The target is an AlpA family transcriptional regulator from Achromobacter, possibly a single domain of it: MLEPDMPPSYPPRLIAIEDVRRILGLKNSAIHAKVASGELPAPIKFGESRRAAARWIESEIACYVMAKAAARRVFNAAPSDETA

The starting binder is a nanobody (VHH): QVQLQESGGGLVQSGGSLRLSCAASRNLRGFVLMGWYRQAPGNQRELVASIEIFGATKYVDSVKGRFTISRDIAENTVYLQMNSLNPEDTAVYYCKGFGPVRGSLEEYWGKGTQVTVSS

This is the structural model for those sequences.
Amino acid sequence: MLEPDMPPSYPPRLIAIEDVRRILGLKNSAIHAKVASGELPAPIKFGESRRAAARWIESEIACYVMAKAAARRVFNAAPSDETA
Amino acid sequence: QVQLQESGGGLVQSGGSLRLSCAASRNLRGFVLMGWYRQAPGNQRELVASIEIFGATKYVDSVKGRFTISRDIAENTVYLQMNSLNPEDTAVYYCKGFGPVRGSLEEYWGKGTQVTVSS
Repeated sequence: MLEPDMPPSYPPRLIAIEDVRRILGLKNSAIHAKVASGELPAPIKFGESRRAAARWIESEIACYVMAKAAARRVFNAAPSDETA
Repeated sequence: QVQLQESGGGLVQSGGSLRLSCAASRNLRGFVLMGWYRQAPGNQRELVASIEIFGATKYVDSVKGRFTISRDIAENTVYLQMNSLNPEDTAVYYCKGFGPVRGSLEEYWGKGTQVTVSS
């Protein structure tokens, strides 16, 4: 069977907050604030309790980094866009 | 291929409001960054606002407090709400998206929609 137009990362790798800290260079409090504001995707919870283990999809963290790099490029361009 | 289509432009009086829409031919989650640009006659195309894949927004100073970028994931549409318009906002407005394709980010542009603000 041909693969449909699926995301490239299968199966998705799940990572803990320790890995998110290392990838982003942020402390736990900053990561939680970004999740609360919607800037960073919310983790997947393993269980129904409020204290259930939480994991992030690694590719979504990578997409977050790419989004920040793209935003840096468009907002830190020369004072006038010199070329289209 | 990915297509972006703007709509909602038109003629509006100074002080008025207008909402632009940018419909995407694929899921918005396929764009790590989307944004609105504008180009007045004789000027360079300039950034107006951006929205990141997970919702973070940013604006250039000239539109802060007046313009709001937003999106509806279910409708695959990005919006620009423009309030307190003045004649200097007159321009063709373009939607732009950055999406990963085979390990690189590709840029996609819409065809533009004209916004004209009369005094």

The site centers on a helical stretch of the target from E60 to F75, flanked by loops. It offers nonpolar surface at M66, A67, A70, A71, V74 and F75, and positive charges at K68 and R73. Residues are numbered sequentially along each chain, without an antibody numbering scheme.

All structures and outcomes here are computed predictions, with no measurements behind them. Each mutant is made from and compared with the reference, the best design up to that point.

## Mutant 1: G55L

Does G55L in CDR2 confer improved predicted recognition of the target?

No, predicted recognition worsens, and the starting design remains the reference. Binder G55 only grazes target G38, and the mutant cannot be placed reliably. Leucine may be too bulky here, or the loop may need glycine's flexibility.

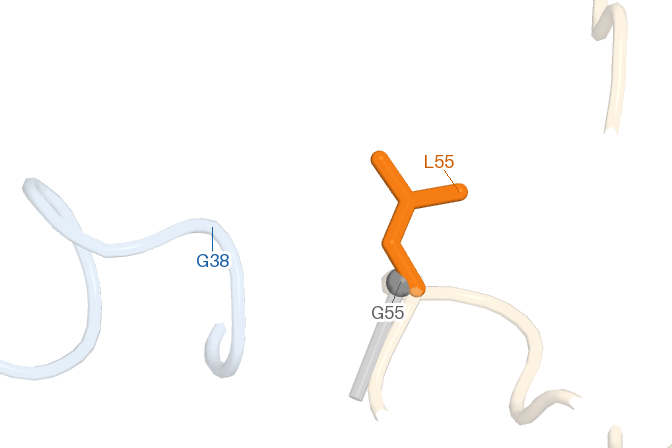
G55L near target G38, with the old residue gray, the new side chain orange and target residues blue. The close-ups each come from a single predicted structure, whose polar contacts are dashed; the discussion ignores those that don't recur across predictions.

## Mutant 2: Y59T

Is the Y59T variant predicted to lose affinity for the target?

No, predicted affinity is preserved, and the reference stays. In CDR2, Y59 brushes target F75, while threonine makes no lasting contact. Binder F98 gains packing against target A70 and R73, without net benefit. The tyrosine ring seems dispensable.

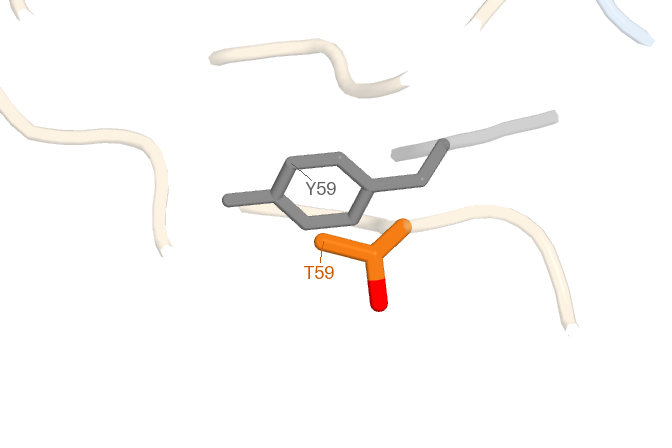
Y59T, with no target residue near enough to draw.

## Mutant 3: K58L

Does K58L represent an improvement in modelled binding?

No, it is a large predicted regression and is dropped. K58 in CDR2 lies against target F75, but the leucine mutant has no dependable pose. Hydrophobicity alone seems insufficient; lysine's reach or charge may matter.

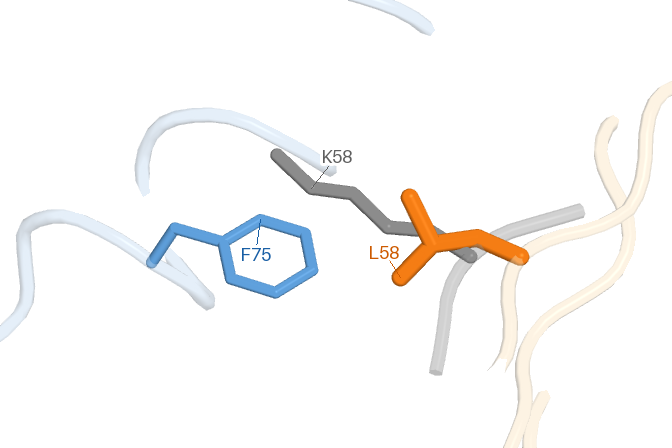
K58L beside target F75.

## Mutant 4: E52I and Y59M

Do E52I and Y59M confer improved predicted recognition?

No, predicted recognition worsens sharply, and neither is kept. In CDR2, E52 rests against target A67 and K68 and forms a salt bridge with K68, while Y59 skims target F75. The mutant's placement is uncertain. Losing the charge pair is a plausible cause, though the replacements are not tested separately.

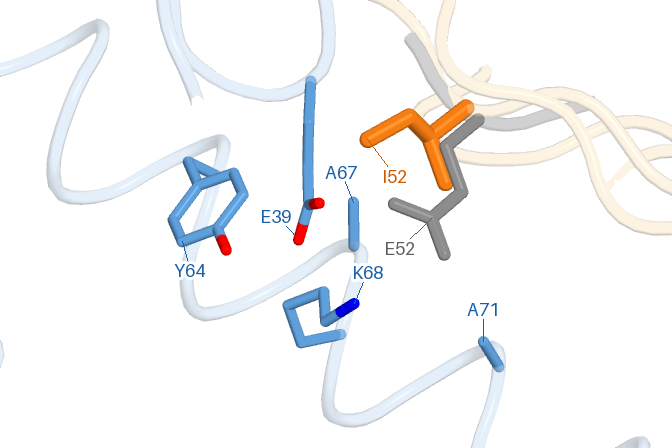
E52I among target E39, Y64, A67, K68 and A71.

## Mutant 5: F98G and E107D

Does the variant with F98G and E107D lose predicted affinity?

Yes, the predicted loss is large, so the reference stands. In CDR3, F98 packs against target V74 and E107 forms a salt bridge with target R73. Glycine removes the ring and aspartate shortens the acid's reach. No trustworthy pose emerges, and this mutant alone cannot separate their effects.

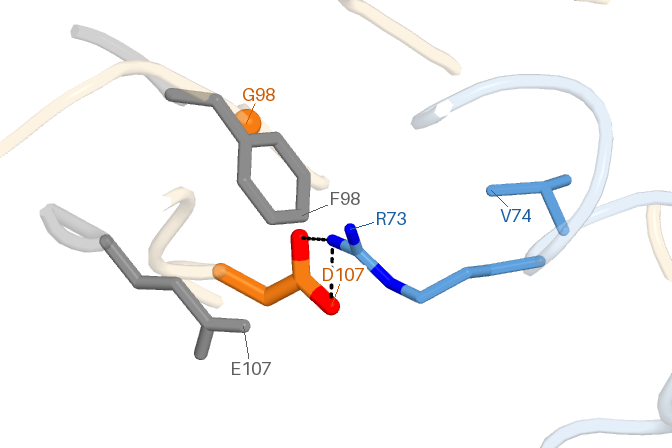
E107D and F98G near target R73 and V74.

## Mutant 6: E107D

Does E107D alone represent an improvement in predicted binding?

Yes, predicted binding improves, and this becomes the reference. D107 loses the salt bridge to target R73 and has no consistent partner. The binder shifts, moving its F98 from target V74 to A70. These contacts do not readily explain the gain, but the result implicates F98G in the previous loss.

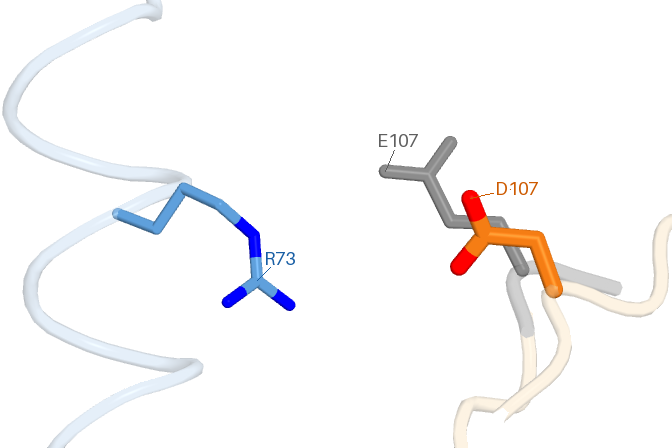
E107D beside target R73.

## Mutant 7: F54R, Y59W and P100F

Do F54R, Y59W and P100F improve predicted recognition of the target?

No, predicted recognition is far worse, and all are discarded. In the reference, F54 in CDR2 nestles against target P41, E60 and Y64, Y59 grazes target F75, and P100 in CDR3 meets target M6. The mutant cannot be positioned with confidence. Arginine may suit the ring's niche poorly, or losing proline may reshape CDR3, but no single cause is isolated.

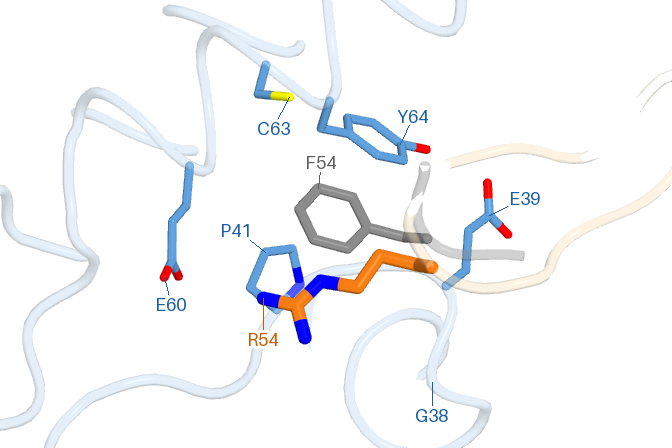
F54R among target G38, E39, P41, E60, C63 and Y64.

## Mutant 8: A56T and K58R

Is the variant with A56T and K58R expected to lose affinity?

No, it gains predicted affinity, and both CDR2 replacements join the reference. A56 lightly touches target K68; in a shifted pose, T56 also brushes target E39. R58 packs against target F75 as lysine does. Unlike leucine, arginine retains length and positive charge, which may suit this position, though either replacement could supply the gain.

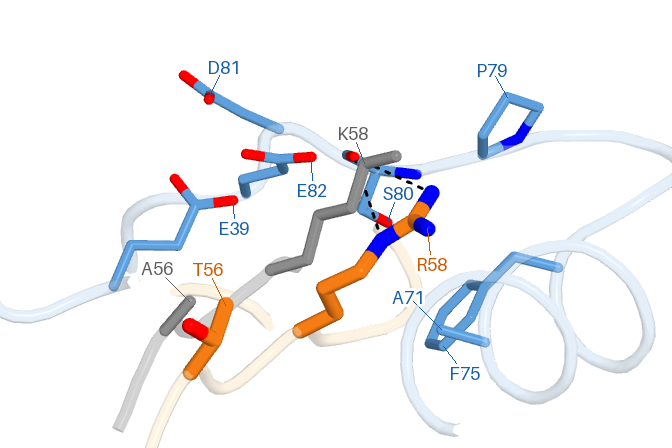
K58R and A56T with target E39, A71, F75 and P79 through E82.

## Mutant 9: R26Y and Y59F

Do R26Y and Y59F represent an improvement in computed binding?

No; computed binding is neither better nor worse, and neither is adopted. Position 26 in CDR1 has no stable target contact with either side chain, and F59 skims target F75 just as tyrosine does. The pose shifts, but both positions remain peripheral.

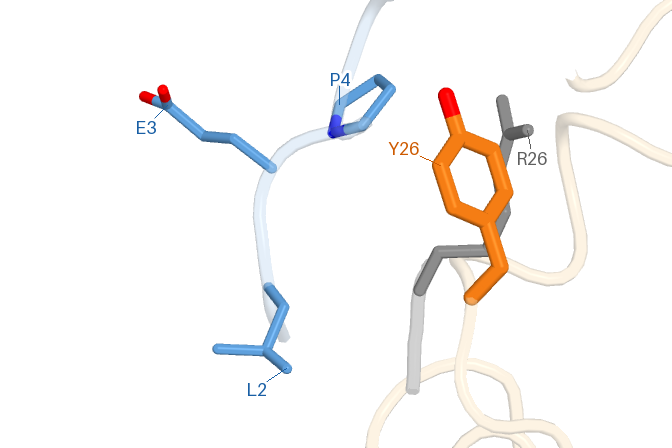
R26Y with target L2, E3 and P4.

## Mutant 10: L33F

Does L33F confer improved predicted recognition?

No, predicted recognition worsens greatly, so leucine stays. Either side chain at this CDR1 position contacts target A70, A71 and V74, so the partners alone do not explain the loss. The pose shifts, suggesting that the larger ring disturbs a close fit against the helix.

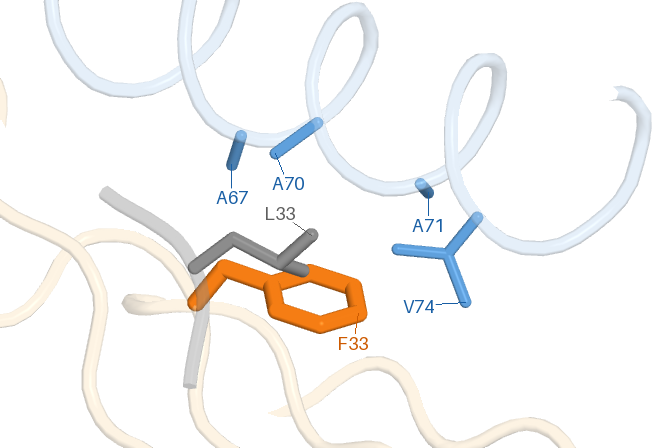
L33F facing target A67, A70, A71 and V74.

## Mutant 11: R58K, Y59K and K96L

Does the variant with R58K, Y59K and K96L lose predicted affinity?

Yes, predicted affinity falls, and the reference holds. Position 58 still packs against target F75, while 59 and 96 (in CDR3) still graze target F75 and V74, respectively. As the binder shifts, its F98 gains target R73 and V74 and its P100 gains M66, but its S50 leaves F75 and its L105 leaves M66. Undoing R58 may contribute, although the replacements cannot be disentangled.

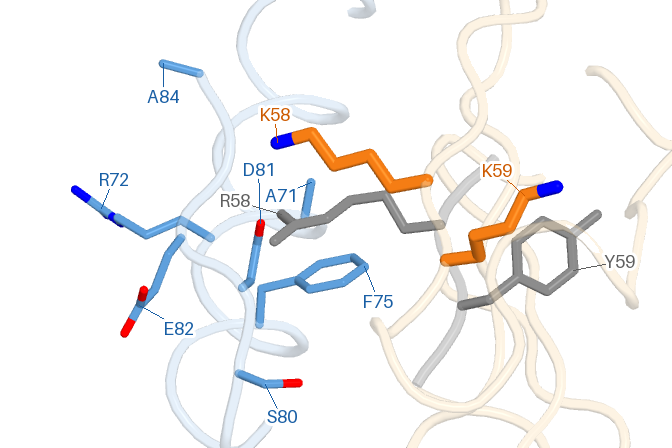
R58K and Y59K with target residues including A71, R72, F75 and D81.

## Mutant 12: Y59F, F98I and L105F

Do Y59F, F98I and L105F represent an improvement in modelled binding?

Yes, modelled binding improves, and all enter the reference. In CDR3, L105 packs only against target M66, whereas F105 also covers A69, A70 and R73. I98 keeps the contact with target A70, and F59 remains marginal at target F75. The pose shifts, and binder D107 gains a salt bridge with target R73. Broader aromatic packing is a plausible explanation, but L105F is not tested alone.

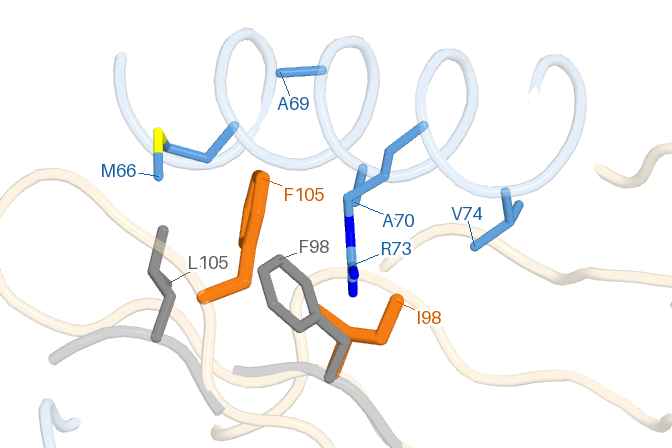
L105F and F98I with target M66, A69, A70, R73 and V74, the old binder overlaid on the new pose.

## Mutant 13: S104Q

Does S104Q confer improved predicted recognition?

No; predicted recognition is essentially unaffected, and serine stays. S104 in CDR3 brushes target M66, while glutamine finds no steady partner, suggesting that this light contact matters little.

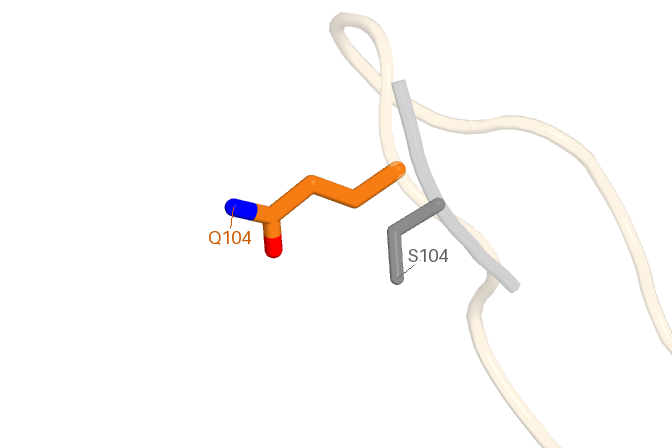
S104Q, with no target residue close enough to show.

## Mutant 14: I98R, R102Y and F105L

Is the variant with I98R, R102Y and F105L predicted to lose affinity?

Yes, predicted affinity drops steeply, and the reference is unchanged. Binder I98 rests on target A70, F105 spans target M66, A69, A70 and R73, and R102 has no persistent contact. The mutant yields no reliable pose. Adding positive charge near target R73 and removing the ring at 105 could both hurt.

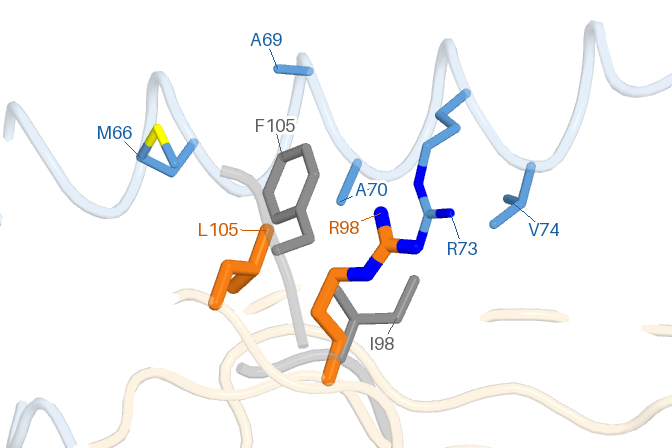
F105L and I98R with target M66, A69, A70, R73 and V74, the variant overlaid on the earlier pose.

## Mutant 15: S50V

Does S50V represent an improvement in predicted binding?

No; predicted binding is about the same, so valine is not adopted. In CDR2, it turns serine's glancing touch on target F75 into packing. An added nonpolar contact does not necessarily bring a net gain.

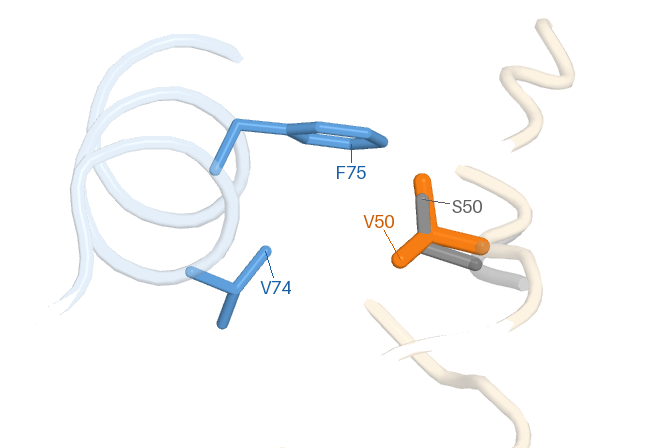
S50V beside target V74 and F75.

## Mutant 16: D107E

Does the D107E variant lose computed affinity?

Yes, computed affinity declines, and aspartate stays. Both acids form a salt bridge with target R73. With glutamate, binder K96 no longer sits near that like charge, but binder F105 also stops packing against R73. The lost packing may outweigh any relief from repulsion.

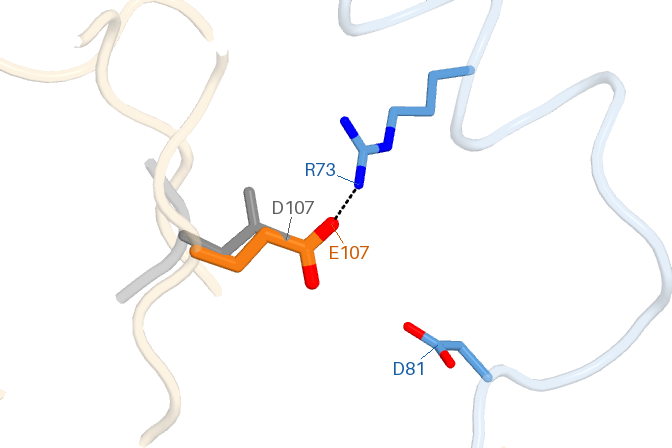
D107E with target R73 and D81.

## The resulting design

Mutant 12 is the overall best, carrying A56T, K58R, Y59F, F98I, L105F and E107D: QVQLQESGGGLVQSGGSLRLSCAASRNLRGFVLMGWYRQAPGNQRELVASIEIFGTTRFVDSVKGRFTISRDIAENTVYLQMNSLNPEDTAVYYCKGIGPVRGSFEDYWGKGTQVTVSS

It is predicted to bind far better than the starting design, with moderate confidence in the modelled interface.

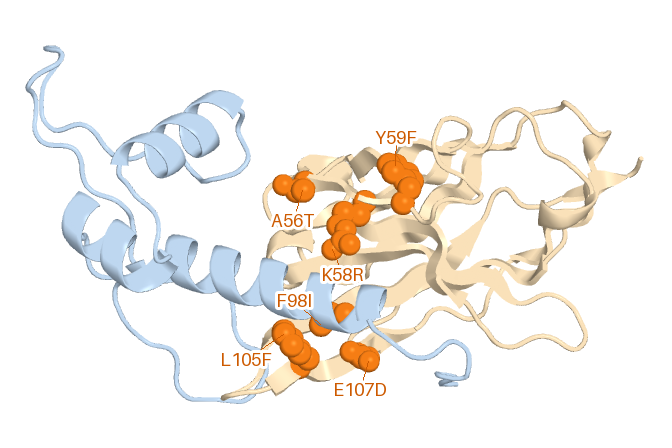
The final complex, with the target pale blue, the binder pale orange and side chains changed from the start as orange spheres.

## What this target wants

The predictions favor closely fitted nonpolar side chains along the target helix: binder V32 on M66 and A67, L33 on A70 and A71, I98 on A70, and F105 reaching from M66 to R73. Binder F54 supplies a ring against target P41, E60, C63 and Y64. In the unvaried framework, L47 covers target V74 and F75, while Q44 and R45 hydrogen-bond to the backbone of the target's tail.

They also favor an acid at binder 52 facing target K68, a long, positive side chain at 58 against target F75, and aspartate over glutamate at 107 near target R73. The aspartate preference holds in two backgrounds, whereas those at 52, 54, 98 and 105 rest on combined replacements.

The predictions argue against leucine at binder 55 or 58, phenylalanine at 33, and glycine or, less certainly, arginine at 98. The replacements tried at 26, 50, 59 and 104 show no clear benefit of their own.